# Side-chain chemistry at the surface of a carboxymuconolactone decarboxylase family protein

The site considered here, on a protein of the carboxymuconolactone decarboxylase family, poses a problem of mixed chemistry. Small nonpolar patches lie among charged side chains and exposed backbone, so a binder must cover the former while leaving the latter with partners or access to water. The starting design is a 64-residue minibinder that approaches this surface with two helices.

Target sequence: MNNNTTTTPTTTTHPPNIREQHGAEVMRTLGIDPDGIVAGMAPLDERFGHTIVEYVFGEIVGRPELDLRTRQLATLAILTTLGGCEAQLELHLAATLRAGATRSEIVALLTHVSAYAGIPRVMNALNVAKRVLPPAADGPSTT

Starting binder: SGFDENDEDDVEELYAVYDYMMEAQGKYGDSDDPEDKEFYEELYEEFSEFMREYNERRIRGRRR

Predicted complex (target, then binder):
Amino acid sequence: MNNNTTTTPTTTTHPPNIREQHGAEVMRTLGIDPDGIVAGMAPLDERFGHTIVEYVFGEIVGRPELDLRTRQLATLAILTTLGGCEAQLELHLAATLRAGATRSEIVALLTHVSAYAGIPRVMNALNVAKRVLPPAADGPSTT
Amino acid sequence: SGFDENDEDDVEELYAVYDYMMEAQGKYGDSDDPEDKEFYEELYEEFSEFMREYNERRIRGRRR
């Protein structure tokens, strides 16, 4: 039972801690729903969902020394290289567009990985990118 | 074109605001005083607005 609902006639929910709020705002900027991440982990470990918001997005991704666009491109490269991260790669492809990277830059980043980490995982990442990235908009018709 | 000469100011700004908010959380976040609760809620809303504008500015500064 939440004790905060019995002390005053206020309906205001008290804010979460600042570290988590920082992470939540970074996620929202990237188009990632922090409540959705927490809800997605809740059947197994809701606290880990809060850890992702607070630590990954607040304490690391949200640090200002490197901009969000550059951080998201680096994240795509790491997830591609690890392999087996299609769900996370899908989420971060969308986030990278929201951070200001272009379709062409994302494709170039993914193919760049092949020179250093091999082609098969890059092919898998490119298949995810085909589903997520908008169609190329600026090329003339080739007919 | 929002490039690197302003990055140090932006970095310092975020840390200054973040450090202030962490200190305010420590002082007011768990207080039972209704005035402290109201003050902290106002700061919390201001921080959310600051973060939204800050992040959008940093993204815009990277694109021409």

All structures and binding effects described here are computed, and however plausible they seem, none has been measured.

At the outset, the binder's first helix lies against target P64, E65, I18 and H22. Its second helix runs from target P16 past Q21, E25 and T29 to A99. Each variant below mutates the best design so far and is compared with it; mutated positions always belong to the binder.

## 1. Position 51

With M to L at position 51, computed binding goes up. Both side chains pack against target H22 and E25, so the branched, less flexible leucine may simply fill the same space at a lower cost in ordering. Elsewhere, binder Y44 gains a hydrogen bond to the backbone of target P16. The leucine is carried forward.

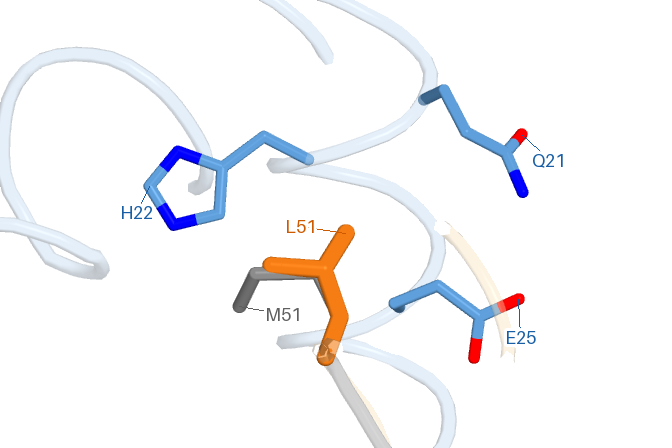
M to L at position 51 beside target Q21, H22 and E25, with the old side chain in gray, the new one in orange and target residues in blue. In every panel, a dashed line is a polar contact in that particular model; the text follows the consensus of the predictions, so the two can differ.

## 2. Positions 21, 44 and 59

Combining M to W at position 21, Y to S at 44 and I to V at 59 sends computed binding sharply down. No reliable placement of the binder emerges. Previously, binder M21 touched target I18, I59 touched target A99, and Y44 covered target P15, P16, I18 and Q21. Crowding by tryptophan and lost coverage with serine are both possible, but cannot be separated.

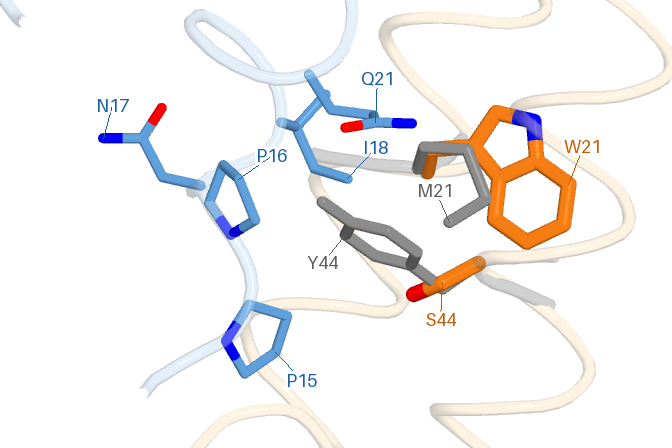
Y to S at position 44 and M to W at 21, laid onto the earlier pose near target P16, I18 and Q21.

## 3. Positions 11, 14 and 62

Computed binding falls steeply with V to F at position 11, L to H at 14 and R to K at 62. The phenylalanine keeps valine's partners, target P64 and E65, and the histidine adds a hydrogen bond to target H22. The lysine, however, loses arginine's salt bridge to target D67. That loss, or a polar ring against target P64, may outweigh the new bond.

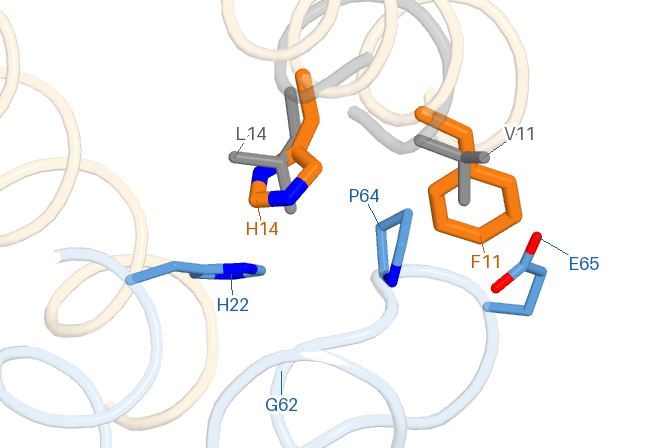
L to H at position 14 and V to F at 11, with target H22, P64 and E65.

## 4. Position 14

On its own, L to M at position 14 lowers computed binding. The longer methionine reaches target H22 as well as P64, but binder Y18 loses target R19 and binder Y44 loses its bond to the target P16 backbone. In this setting, the extra reach apparently comes at a cost elsewhere.

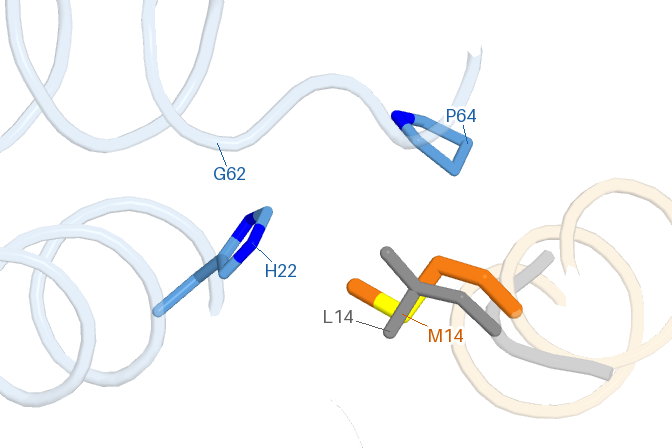
L to M at position 14, with target H22, G62 and P64.

## 5. Positions 15, 51 and 62

Y to R at position 15, L to F at 51 and R to H at 62 together bring a large drop in computed binding. The tyrosine rested on target P64 and hydrogen-bonded to E65; arginine only grazes that glutamate, despite its complementary charge. Binder F51 extends to target Q21, while H62 trades the salt bridge with target D67 for a hydrogen bond. Losing the tyrosine is a plausible cause, though not an isolated one.

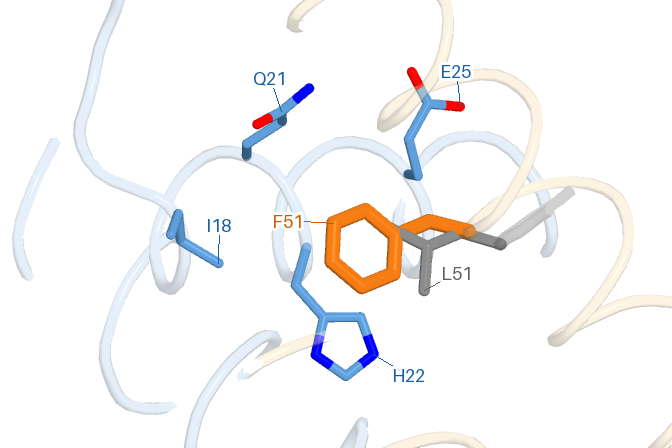
L to F at position 51, with target I18, Q21, H22 and E25.

## 6. Positions 41, 44 and 55

This variant carries E to S at position 41, Y to V at 44 and N to Y at 55, and its computed binding rises. Where asparagine met only target T29, the new tyrosine packs against target H22, V26, T29 and L68 and hydrogen-bonds to H22 and the G62 backbone. A ring with a polar tip suits such a mixed surface and may account for the gain, although it is not tested alone. Binder V44 retains only target Q21, and position 41 makes no lasting contact either way. All three mutations are kept.

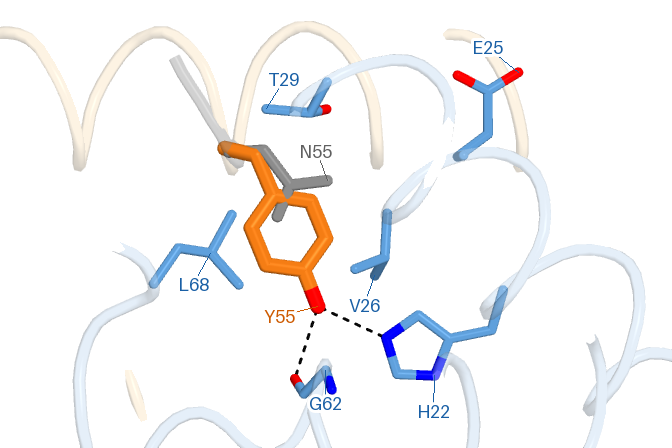
N to Y at position 55, among target H22, V26, T29, G62 and L68.

## 7. Positions 14 and 37

Pairing L to M at position 14 with K to Y at 37 takes computed binding down. The methionine shifts from target P64 to H22, and position 37 stays clear of the target. Binder R58 also loses its hydrogen bond to the target P64 backbone, which suggests a looser hold on that loop.

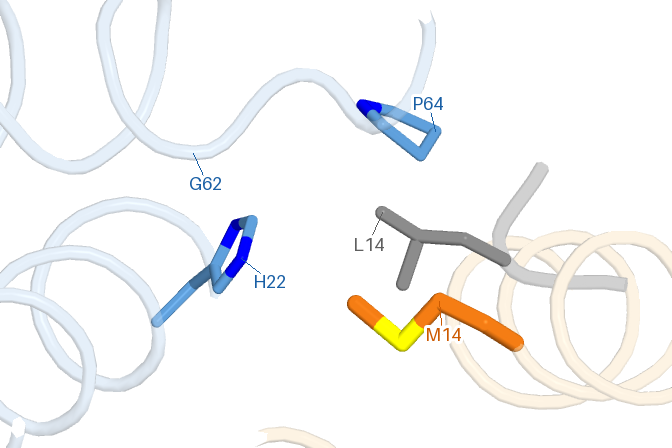
L to M at position 14, near target H22, G62 and P64.

## 8. Position 58

R to F at position 58 drives computed binding far down. The arginine donated a hydrogen bond to the backbone of target P64, which phenylalanine's side chain cannot do, and the binder no longer has a dependable predicted position. Because the mutation stands alone, it points to a need for arginine's polar reach here, or to a poor fit for the ring.

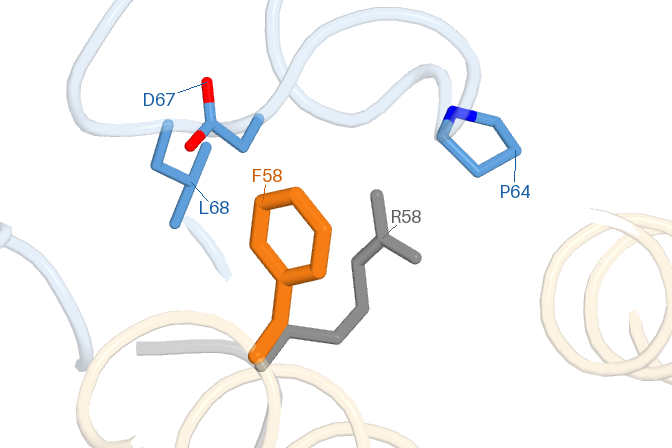
R to F at position 58, laid onto the earlier pose near target P64, D67 and L68.

## 9. Positions 14, 37 and 41

Computed binding declines with L to M at position 14, K to Y at 37 and S to M at 41. Binder M14 keeps leucine's contact with target P64, while Y37 and M41 newly reach target P15 and P16, respectively. These added contacts do not explain the decline.

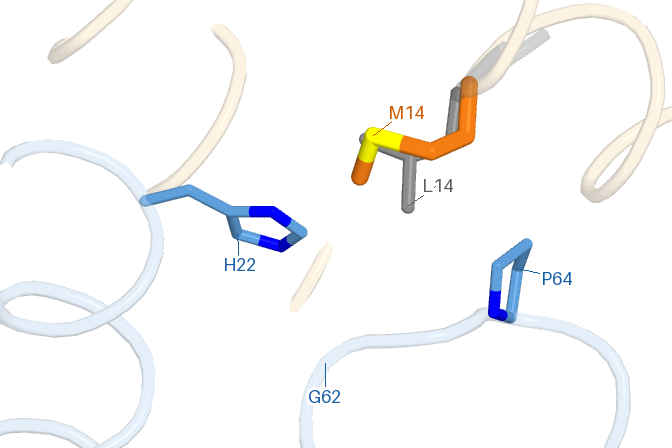
L to M at position 14, shown with target H22, G62 and P64.

## 10. Positions 11, 52 and 62

With V to F at position 11, R to K at 52 and R to N at 62, computed binding goes down. The phenylalanine again finds only target P64 and E65, and the asparagine hydrogen-bonds to target D67, which arginine merely touched in this design. Binder K52 still meets target E25 but lacks the salt bridge, perhaps because lysine is shorter and its charged group less versatile. That loss may contribute.

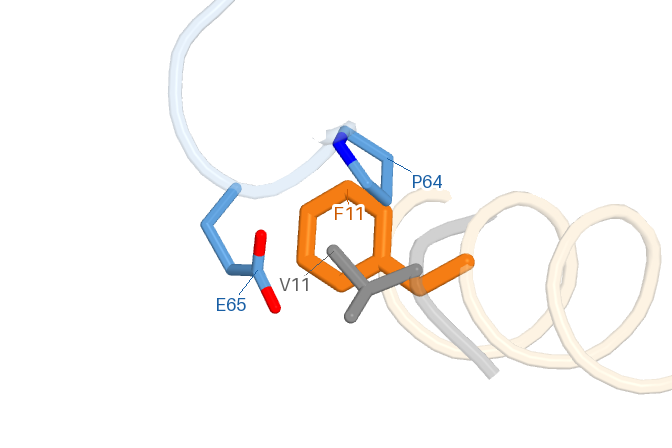
V to F at position 11, beside target P64 and E65.

## 11. Positions 24 and 37

A to E at position 24 with K to Y at 37 produces a steep fall in computed binding. Neither original residue held the target, yet the variant cannot be placed with confidence. Other variants with binder Y37 remain docked, so suspicion falls on the glutamate, which might disturb packing between the binder's helices.

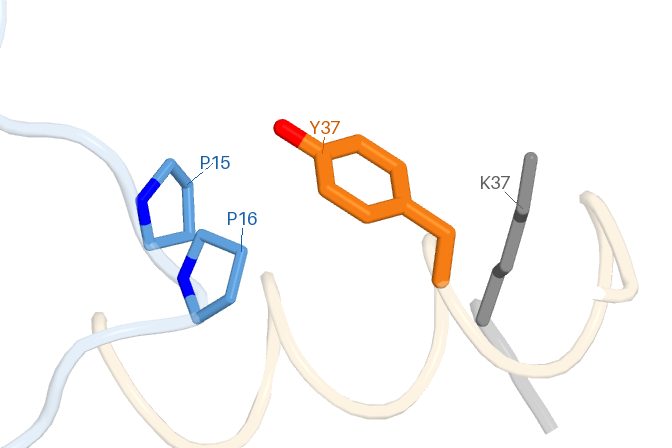
K to Y at position 37, laid onto the earlier pose near target P15 and P16.

## 12. Positions 14 and 54

When L to M at position 14 accompanies Y to F at 54, computed binding goes up. The methionine spans target H22 and P64, and the phenylalanine settles onto P64, which tyrosine only brushed. Removing the hydroxyl may let the ring sit closer to the nonpolar proline. Since the earlier variants with methionine here all lost ground, the gain probably depends on F54 or on the pairing. Both mutations are carried forward.

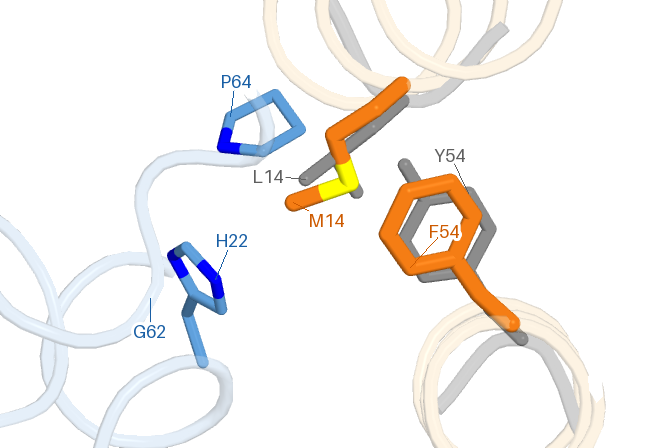
L to M at position 14 and Y to F at 54, with target H22, G62 and P64.

## 13. Positions 17, 22 and 51

V to T at position 17, M to D at 22 and L to V at 51 cut computed binding heavily. The aspartate forms a salt bridge with target R19 but gives up methionine's packing on target I18. Binder V51 keeps target H22 and E25, and position 17 remains off the interface. Hydrogen bonds from binder Y18 to target E59 and from binder Y40 to the target P16 backbone also disappear. An exposed ion pair seems poor compensation for these losses.

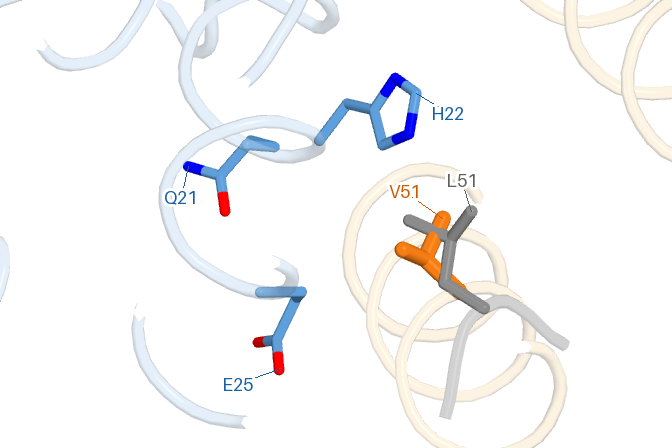
L to V at position 51, with target Q21, H22 and E25.

## 14. Position 41

S to M at position 41 leaves computed binding essentially unchanged. Unlike serine, methionine reaches target P16, and binder Y40 picks up target P15. Extra contact at this edge appears to be worth little, and the serine stays.

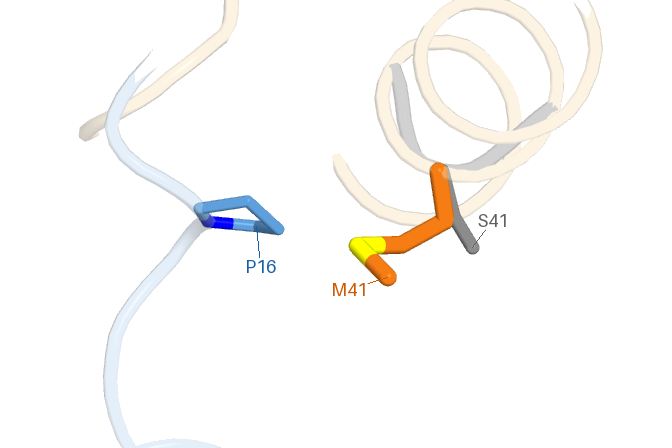
S to M at position 41, beside target P16.

## 15. Positions 3 and 59

Computed binding slips with F to Y at position 3 and I to V at 59. Position 3 does not engage the target in either form. Valine still touches target A99, though its smaller side chain may cover it less well, and binder Y40 loses target I18. The contacts give no firm explanation.

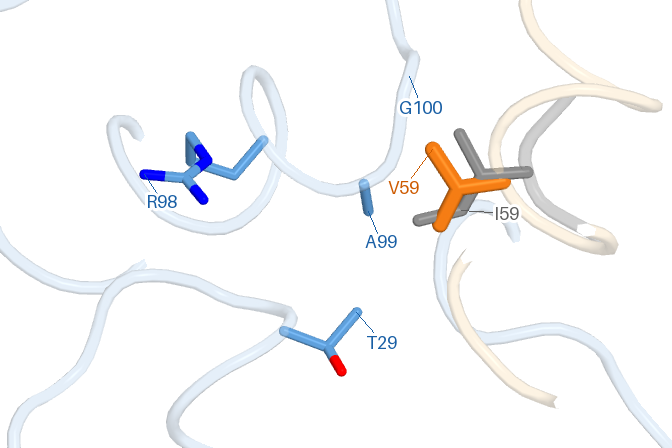
I to V at position 59, with target T29, R98, A99 and G100.

## 16. Positions 3, 11 and 14

F to R at position 3, V to R at 11 and M to L at 14 move computed binding down. Binder R3 makes no lasting contact, and R11 lies against target P64 and E65 without forming a salt bridge. The restored leucine keeps target P64 but loses H22. This is consistent with methionine being useful alongside binder F54, although either arginine could be responsible.

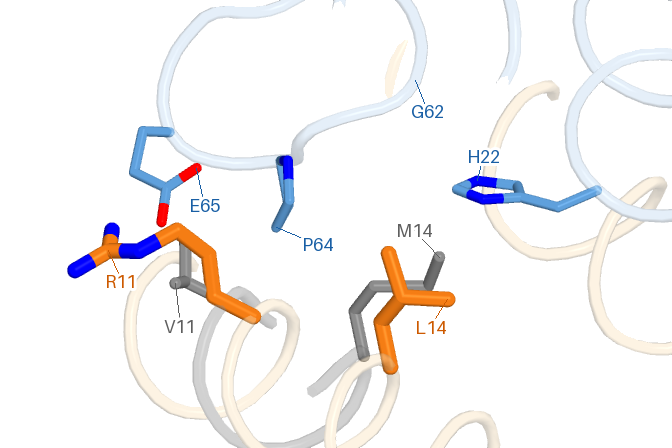
V to R at position 11 and M to L at 14, with target H22, P64 and E65.

## 17. Position 30

After D to E at position 30, computed binding goes down sharply. This loop aspartate only skimmed target P15, and glutamate has no lasting partner. Yet binder V11, Y40 and F47 lose contacts with target E65, P16 and H22, respectively. Aspartate often stabilizes turns by bonding to nearby backbone, so the longer side chain may unsettle the loop that aligns the two helices.

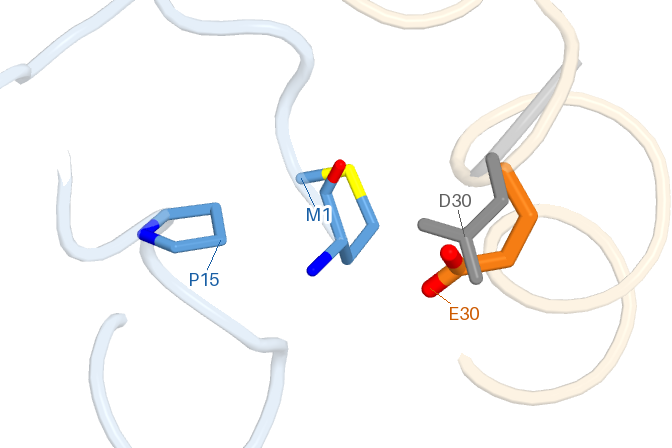
D to E at position 30, with target M1 and P15.

## What the target asks of a binder

The best design overall is variant 12, whose computed binding is far above that of the start and whose interface is predicted with confidence. It carries L to M at position 14, E to S at 41, Y to V at 44, M to L at 51, Y to F at 54 and N to Y at 55.

Final binder: SGFDENDEDDVEEMYAVYDYMMEAQGKYGDSDDPEDKEFYSELVEEFSEFLREFYERRIRGRRR

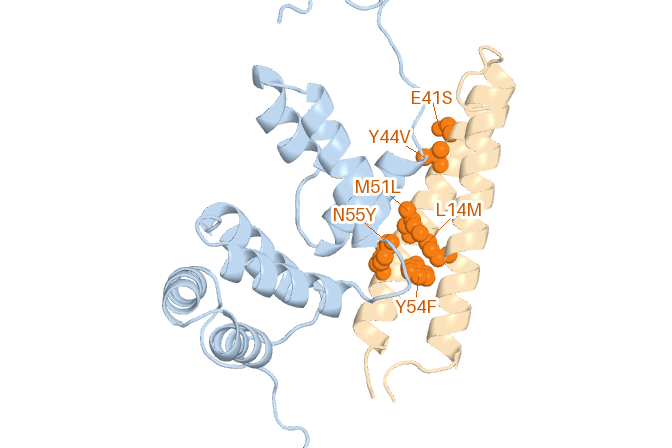
The final complex, with the target in pale blue, the binder in pale orange and side chains that differ from the start as orange spheres.

The predictions favor nonpolar cover for two regions. Binder V11, M14, Y15 and F54 surround target P64, with methionine favored only in the company of F54. Binder Y18, M21, M22 and F47 enclose target I18. Leucine is preferred to methionine at position 51, against target H22 and E25, and isoleucine is retained at 59, against target A99.

They also favor long side chains with well-placed polar tips. Binder Y55 combines broad packing with hydrogen bonds to target H22 and the G62 backbone. Binder Y15 and Y18 bond to target E65 and E59, Y40 and R58 to the target backbone at P16 and P64, and R52 pairs with target E25.

The clearest changes to avoid, by these predictions, are phenylalanine at position 58 and glutamate in place of the loop aspartate at 30. Variants that introduce charge at positions 11, 15, 22 or 24 also fare worse, though always alongside other mutations, and added bulk at position 41 brings no computed benefit.